# Nanobody changes against a Uma2 family endonuclease

The target was a Uma2 family endonuclease from a Thermotogota bacterium.

Target sequence: MAVAVKEKTDERRERLLRLLTYEVVDGKPIYYRGYKEVLEGKKHPEEIMGSSALQWYLLRSLVKRLFHLEDKGYILAFGEVGLHISKGKNRSLDIALFRAGDVKPNTRYSSYPPVLVVEIDVKAHVEDVLEYMLNKVEELLNFGTDKVVWIFTKPKKVFVFEKGKRPTIYDWDEEVELLEGVKVRLSDFLKQP

Starting nanobody, numbered sequentially along the chain: QVQLQESGGGLVQAGSSLRLACAATGSTDGIAAKGWYRQAPGKQRGMVAIIIGPVFIDYADSVKGRFTISRDNAKNTVYLQMNSLKPEDTATYYCHAVVHDIGGDTFRFKKYWGQGTQVTVSS

Predicted starting complex, target first:
């Protein structure tokens, strides 16, 4: 009786943890923010896996501004972009710009470095946001990415990381260059026509 | 190189307060983040409180509302005010700083740690 009940609970938990995996780093899963509430039965998985309205609005606005770079030999990927860096190291990206020659639309994760990554907040459940961000940035830049732009909606800051340069921190009302002369001011996105 | 020196630890009773300080010296230009971590015996070192850049502050859930991180940029010093201390806060507290390493072939954030200061909270 007790063993059979424990086994079904363990199977449910393992199934949920597989569903709630956001990334895998060094062979270990990293779960979506809020996953513990799903394990506790307080929320369904679909309540924690989506973006807030602010997050998807910023994503949409950035995609619109970056899209013309496809005329310059790039391909823009967005949503939850899977990137395979090495064995046991897969990352999930919000926005990635690739050189067009590096893109093969098959059923595998992309395995070439994007030239630009833009992250909006932290969607993973982590106890140390600093360590998570810095590790992901290091992995991307050492993989071959030229620039990582990380947006935090609280406290409304933009972090820009490039190889060979100190990180730069901008307020949302400051102009930030993304790539190839494309510049954005996040506060302008929030001023609806 | 960055040197970090913690002070302010000690033995206190539950419900007491302590204030930790961490002074940074050496090549402090380019410090991107500062914070406090702690390690109890037999446990992994964990984040307690961090400041990233000018205004981004985060806390471990277990200390929210009780601990406050602050800084004095003129002195290159970061503080941790610890209120309503509990026995489970007993640990070695480490100051931490992150500096961007521009000079290498591999992109790296260079991480510095203090030697730690013991906080013991008796019941």
């Amino acid at each position: 009786m007790a063993v059979a009940v424990k086994e079904k609970t363990d199977e449910r938990r393992e199934r949920l943890l597989r569903l709630l995996t956001y990334e895998v780093v060094d062979g270990k899963p990293i779960y979506y923010r809020g996953y513990k509430e799903v394990l506790e039965g307080k929320k369904h998985p679909e309540e924690i896996m989506g973006s807030s309205a602010l997050q998807w609005y910023l994503l949409r606005s950035l995609v619109k501004r970056l899209f013309h770079l496809e005329d310059k030999g790039y391909i823009l990927a967005f949503g939850e972009v899977g990137l395979h860096i090495s064995k046991g190291k897969n990352r999930s990206l919000d926005i990635a710009l690739f050189r067009a020659g590096d893109v093969k639309p098959n059923t595998r994760y992309s395995s070439y470095p994007p030239v630009l990554v833009v992250e909006i907040d932290v969607k993973a459940h982590v106890e140390d946001v600093l360590e998570y961000m810095l590790n992901k940035v290091e992995e991307l830049l050492n993989f071959g990415t030229d620039k990582v732009v990380w947006i935090f909606t609280k406290p409304k800051k933009v972090f820009v990381f490039e190889k060979g340069k100190r990180p730069t921190i901008y307020d949302w009302d400051e102009e930030v260059e993304l790539l190839e002369g494309v510049k954005v001011r996040l506060s302008d996105f929030l001023k609806q026509p | 190189q960055v040197q970090l020196q913690e002070s302010g630890g000690g033995l206190v009773q539950a419900g007491s307060s302590l204030r930790l300080a961490c002074a940074a010296t050496g090549s402090t230009d380019g410090i991107a983040a500062k914070g406090w971590y702690r390690q109890a015996p037999g446990k992994q070192r964990g984040m307690v409180a961090i400041i990233i850049g000018p205004v981004f502050i985060d806390y471990a859930d277990s200390v929210k509302g009780r601990f406050t991180i602050s800084r004095d940029n003129a002195k290159n010093t970061v503080y941790l005010q610890m209120n309503s201390l509990k026995p489970e806060d007993t640990a070695t507290y480490y100051c931490h700083a992150v500096v961007h390493d521009i000079g290498g072939d591999t992109f790296r954030f260079k991480k510095y740690w203090g030697q730690g200061t013991q906080v013991t909270v008796s019941s």

All structures were predicted, and whether a change strengthened, weakened or maintained binding was decided by computation rather than measurement.

## Trial 1: I52->V

In the starting design, the first reference, I52 in the binder's CDR2 rested against target L130 and F159. Shortening it to valine was predicted to be neutral, so the reference stayed. V52 kept both partners and also met target I169, suggesting that this hydrophobic patch could spare one carbon.

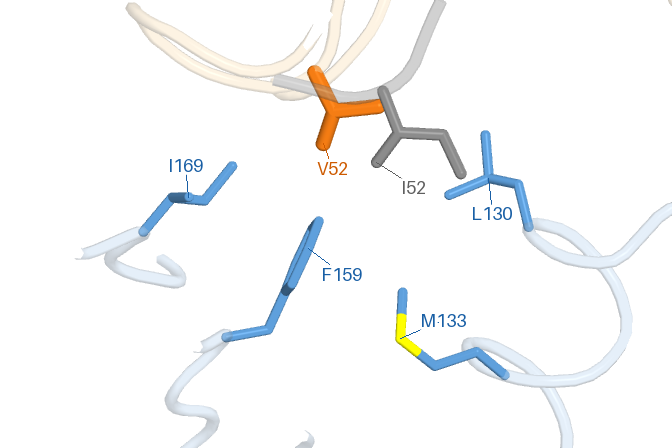
I52->V near target L130, F159 and I169, with the old side chain gray, the new one orange and the target's residues blue. Throughout, dashed lines are the polar contacts of just the one model drawn; only those that persist from model to model count as bonds in the text.

## Trial 2: F109->L

Binder F109, in CDR3, lay against target L134, V137, E138, F161 and P167, and its backbone hydrogen-bonded to E138. The leucine variant was a poorer predicted binder and was dropped. It could not be placed reliably on the target. Leucine is also hydrophobic, so the ring's size and flat shape probably mattered.

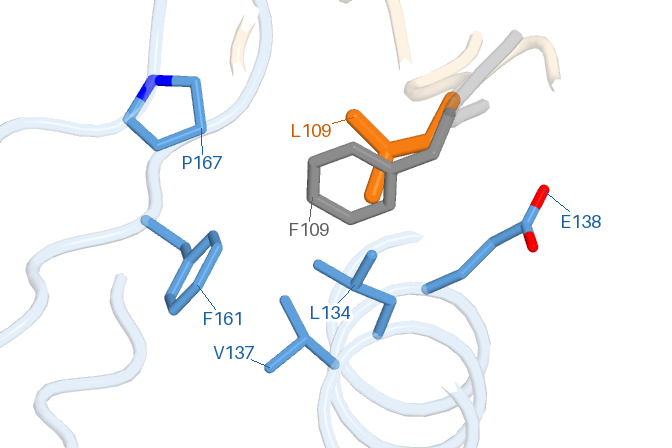
F109->L with target L134, V137, E138, F161 and P167.

## Trial 3: F56->L + R108->K

Binder F56, in CDR2, touched target V129, F152 and P155, while R108 in CDR3 only grazed target E138. The pair was predicted to diminish binding and was discarded. The modelled complex was too uncertain to interpret, and neither change could be singled out.

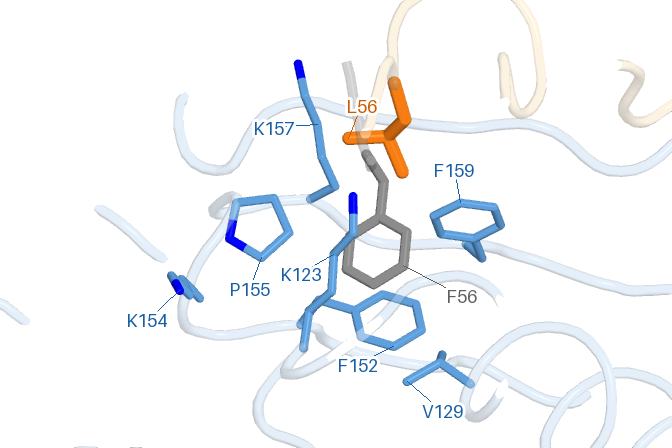
F56->L with target V129, F152, P155 and F159.

## Trial 4: I102->V + F107->H

In CDR3, binder I102 contacted target G164 and R166. Binder F107 leaned on target E138, L141 and K163, with a backbone hydrogen bond to N142. Predicted binding was essentially unchanged, and the reference stood. V102 met target G164 and K165, while H107 retained L141 and the bond to N142. Since a backbone bond needs no particular side chain, it may have helped the loop tolerate the swap.

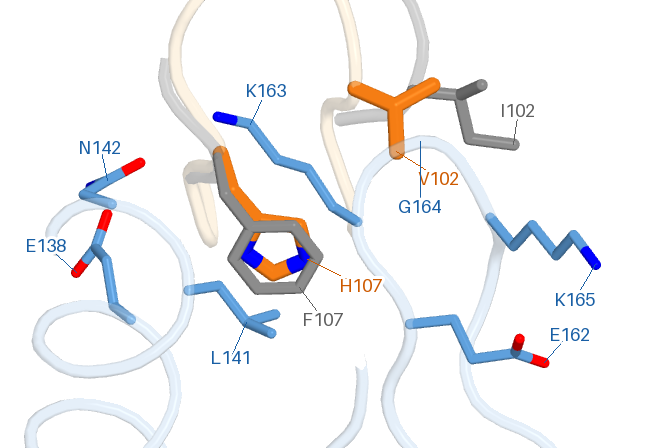
I102->V + F107->H with target L141, N142, G164 and K165.

## Trial 5: F56->L + V98->L + I102->A + R108->E

Binder V98, in CDR3, touched target L134. It changed along with F56 (against target V129, F152 and P155), I102 (against G164 and R166) and R108 (skimming E138). The result was a predicted loss, and none of the changes was kept. No dependable binding arrangement emerged. A glutamate near target E138 could be repelled, but this combination could not establish that.

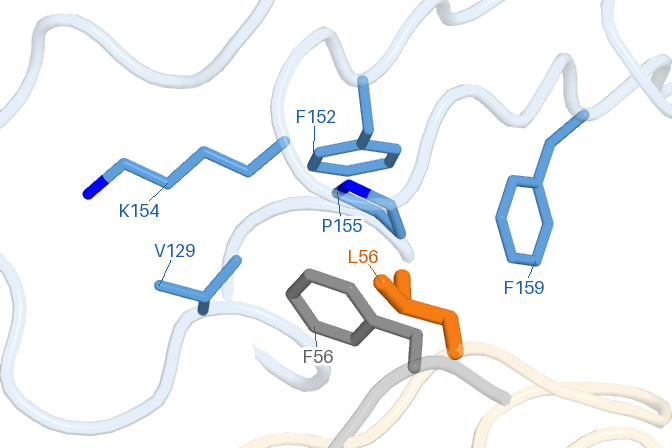
F56->L with target V129, F152, P155 and F159.

## Trial 6: D58->V + H100->Y

Binder D58, in CDR2, scarcely reached target V129. H100, in CDR3, lay along target K165, R166 and P167 and hydrogen-bonded to the K165 backbone. The variant was expected to be a stronger binder and became the reference. Y100 preserved those contacts and added a hydrogen bond to the target's E162 backbone, whereas V58 had no consistent partner. Tyrosine's longer reach offered a plausible explanation, although removing the charge at 58 may also have contributed.

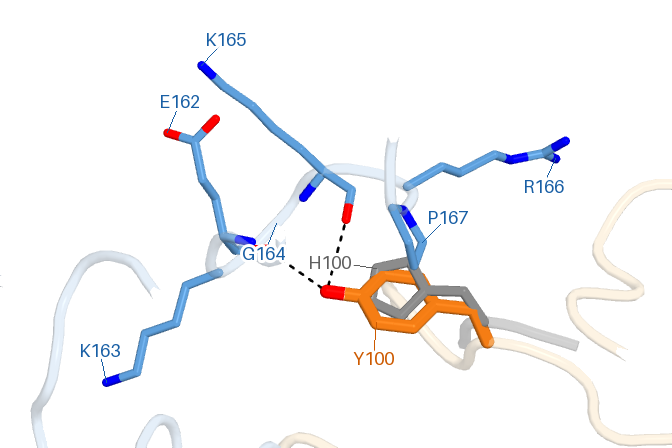
H100->Y beside the target loop from E162 to P167.

## Trial 7: K34->I + I52->F + D101->R + I102->S

Binder K34 (CDR1) and D101 (CDR3) had no lasting target contacts, while I52 touched target L130 and F159, and I102 touched G164. Together the changes were predicted to be neutral and were not adopted. I34 and R101 made no stable contacts either. F52 spread onto target L134, F161 and I169, and S102 hydrogen-bonded to the G164 backbone. Binder Y100 lost its bond to target E162 and A33 its contact with L130, perhaps offsetting these additions.

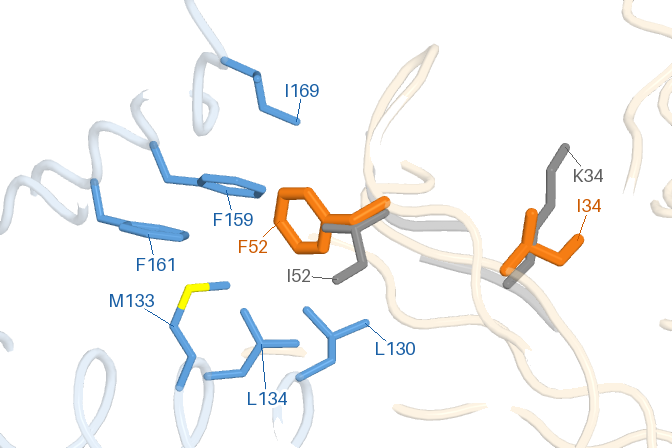
K34->I + I52->F with target L130, L134, F159, F161 and I169.

## Trial 8: A33->V

Binder A33, in CDR1, sat against target L130. Valine brought no predicted gain or loss, so alanine stayed. V33 touched the same leucine while binder I52 lost contact with it, so the extra bulk may simply have redistributed the packing.

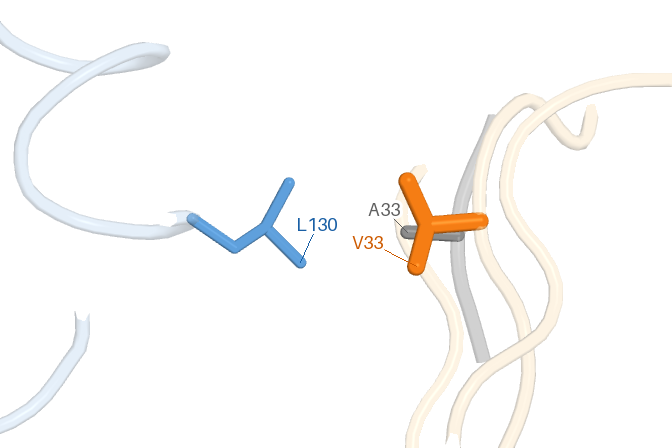
A33->V with target L130.

## Trial 9: V98->L

The binder's V98, which contacted target L134, was now changed alone. Leucine was predicted to be deleterious and was rejected. L98 reached both target L130 and L134, but binder A33 lost L130, and Y100 lost its hydrogen bonds to the E162 and K165 backbones. The longer side chain probably crowded the site and shifted its neighbours.

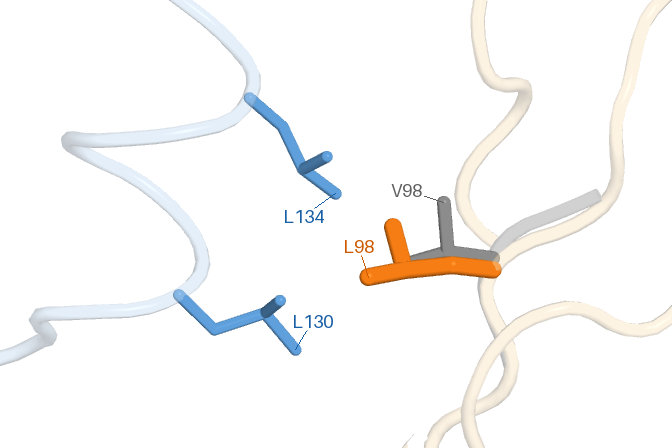
V98->L with target L130 and L134.

## Trial 10: R108->Y

In this reference, binder R108 rested on target E138. With tyrosine, the design was expected to bind about as well, and the reference was retained. Y108 lay against the same glutamate, suggesting that the contact did not depend on positive charge.

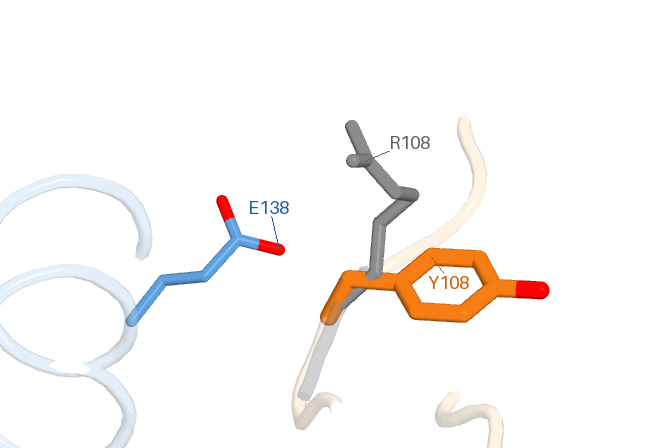
R108->Y with target E138.

## Trial 11: F56->L

Binder F56 now touched target F152, P155 and F159. Leucine on its own was predicted to preserve binding and was not carried forward. L56 kept F159 and traded the other partners for target K157 and I169. The ring thus seemed dispensable here. The predicted losses in trials 3 and 5 may have reflected the accompanying changes or the earlier reference.

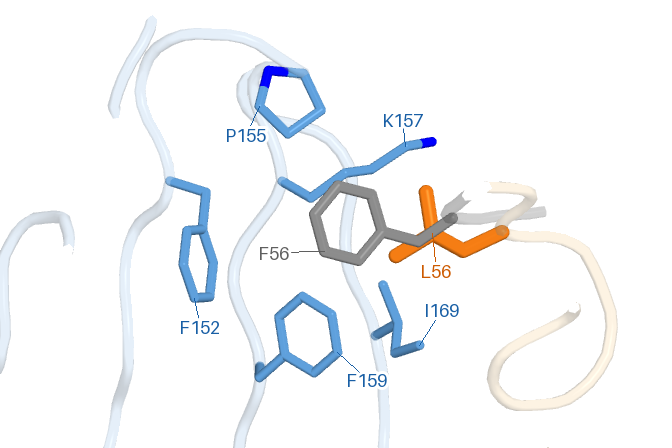
F56->L with target F152, P155, K157, F159 and I169.

## Trial 12: A32->F

Binder A32, in CDR1, made no sustained contact with the target. Phenylalanine was predicted to boost binding, and this design became the reference. F32 nestled against target L134, F159, F161 and P167, probably covering hydrophobic surface that alanine could not reach. The predicted gain came even though binder A33 lost target L130 and framework residue Y37 lost its hydrogen bond to target D128.

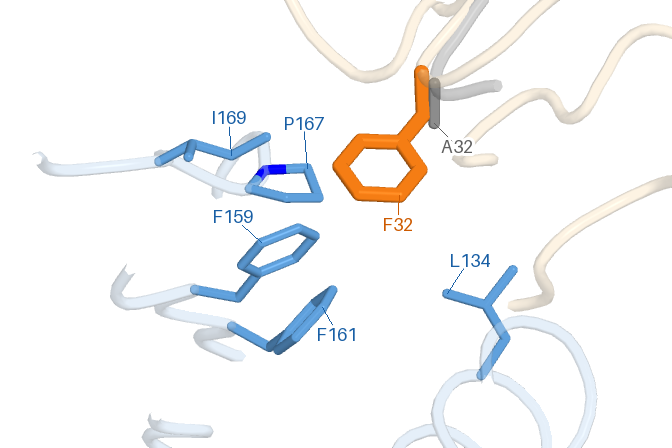
A32->F with target L134, F159, F161 and P167.

## Trial 13: I52->V + Y100->D

Binder I52 contacted target L130, F159 and I169. Y100 ran along target K165 to P167, hydrogen-bonding to the E162 and K165 backbones. The pair was predicted to be neutral, leaving the reference in place. V52 lost I169. D100 gave up the backbone bonds but formed a salt bridge with target R166, and binder Y37 regained target D128. These polar contacts may have compensated for the missing tyrosine.

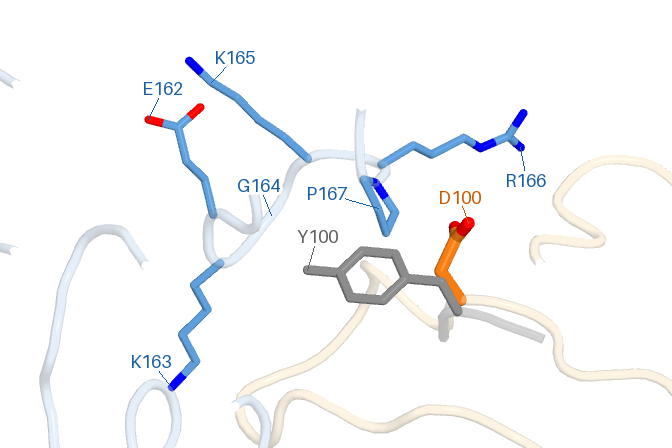
Y100->D with target E162, K165, R166 and P167.

## Trial 14: G53->H

Binder G53, in CDR2, just brushed target I169. Histidine left predicted binding about level and was not kept. H53 also made only marginal contact with I169, so the added ring apparently buried little surface.

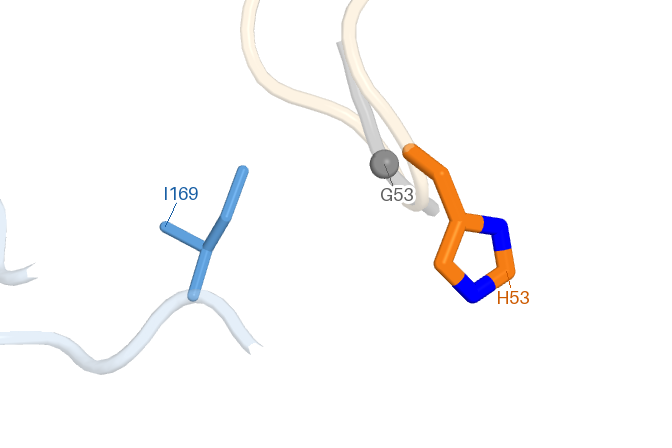
G53->H with target I169.

## Trial 15: I52->F

Binder I52, still against target L130, F159 and I169, was enlarged on its own. The variant was neither a better nor a poorer predicted binder, and isoleucine remained. F52 had the same partners. Unlike in trial 7, it did not reach target L134 or F161, possibly because binder F32 now occupied that space.

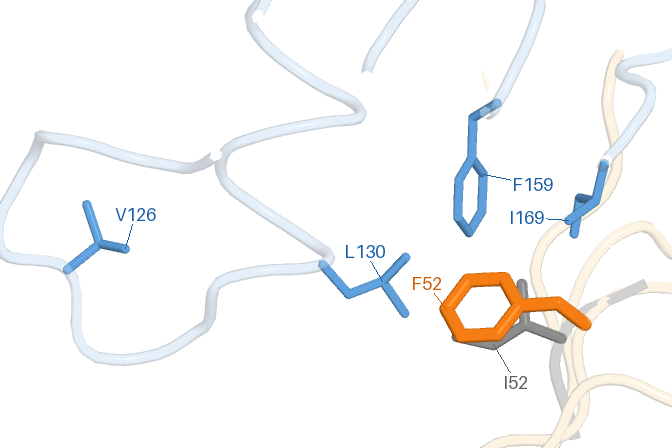
I52->F with target L130, F159 and I169.

## Trial 16: F56->W + F107->P

Binder F56 touched target V126, P155, K157 and F159. F107 touched target E138, L141 and N142, with its backbone bond to N142. The predicted effect was neutral, so the reference held. W56 met target F152, P155 and F159, and P107 met L141 and K163. The bond to N142 disappeared, consistent with proline's lack of a backbone NH. Either that bond was dispensable or other contacts, such as binder F32 reaching target M133, made up for it.

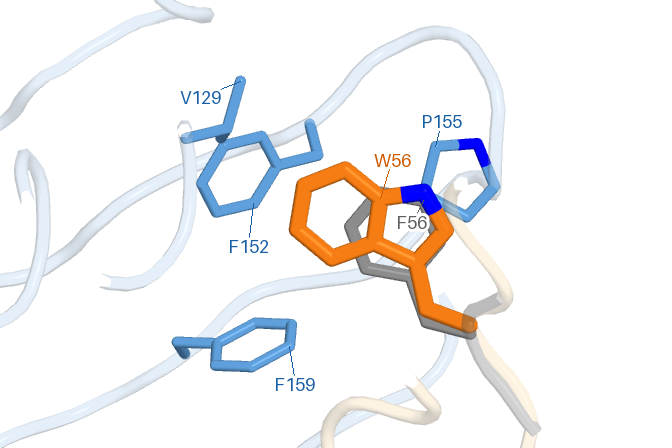
F56->W with target V129, F152, P155 and F159, the old binder laid onto the new pose.

## Trial 17: G53->H + P54->N + G103->T + R108->H

Binder G53 grazed target I169 and R108 lay against target E138, while P54 (CDR2) and G103 (CDR3) had no regular partners. The combination was predicted to be beneficial and became the reference. H53 now rested on I169, H108 only skimmed E138, and N54 and T103 had no persistent contacts. Binder A33 and Y37 regained target L130 and D128, respectively.

G53->H alone had been neutral in prediction, so replacing the neighbouring proline may have let the histidine settle. No single change could be credited, however.

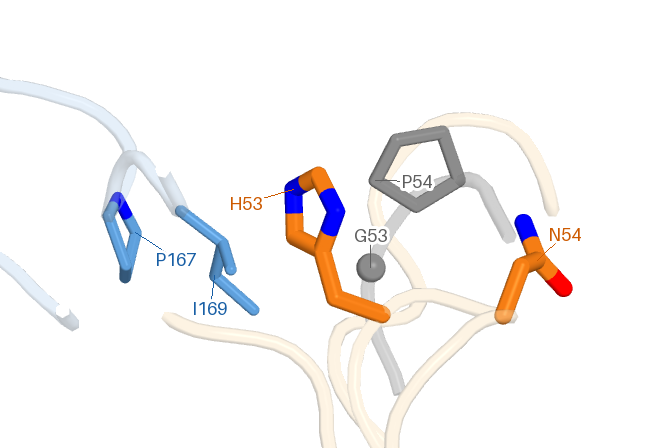
G53->H + P54->N with target P167 and I169.

## Trial 18: D105->E

Binder D105, in CDR3, made glancing contact with target K163. Glutamate was predicted to make little difference and was not adopted. E105 found no stable partner, suggesting that the longer acid gained no useful pairing with the lysine.

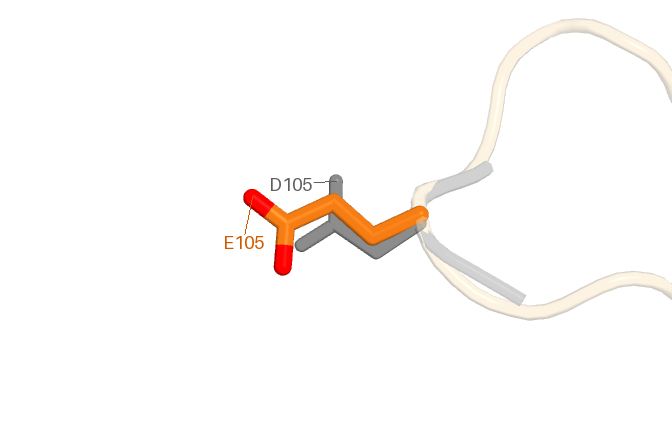
Close-up of D105->E, with no target residue near enough to be drawn.

## The final design

The best design came from trial 17 and carried A32->F + G53->H + P54->N + D58->V + H100->Y + G103->T + R108->H. It was expected to be a much stronger binder than the start, and its interface was modelled with confidence.

Final nanobody: QVQLQESGGGLVQAGSSLRLACAATGSTDGIFAKGWYRQAPGKQRGMVAIIIHNVFIVYADSVKGRFTISRDNAKNTVYLQMNSLKPEDTATYYCHAVVYDITGDTFHFKKYWGQGTQVTVSS

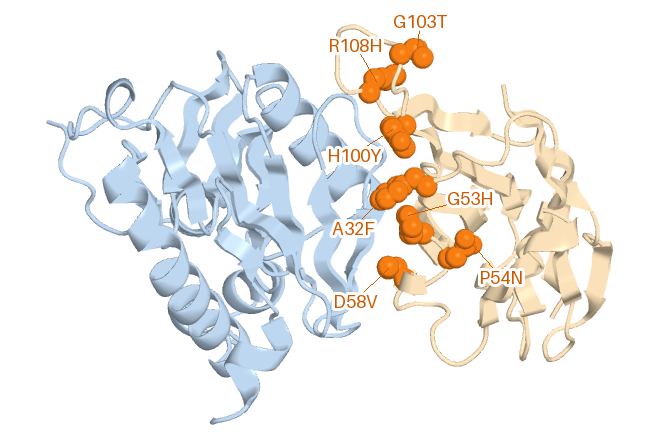
The whole final complex, with the target pale blue, the binder pale orange and side chains that differ from the start as orange spheres.

## What this target wants from a binder

The predictions favored covering the hydrophobic surface formed by target L130, M133, L134, F159, F161 and P167. Aromatic rings at binder 32 and 109 had the clearest support: adding the first gave a predicted gain, and replacing the second with leucine a predicted loss. Nearby, compact V98 suited target L134, and alanine or valine at binder 33 sufficed for L130.

Binder 52 and 56 accepted hydrophobic side chains of varied size against the target surface around F159, with H53 and V55 meeting target I169. Binder Y100 suited the target's K165 to P167 loop, although its hydrogen bonds were absent from the final model and an aspartate paired with R166 was tolerated. At the edges, binder Y37 hydrogen-bonded to target D128, and the backbones of F107 and F109 bonded to target N142 and E138. Binder 107 and 108 accepted varied side chains.

The predictions argued against leucine at binder 109 or 98, and gave no reward for simply enlarging 33 or 52. They favored reaching uncovered hydrophobic surface over adding bulk where the binder already fitted.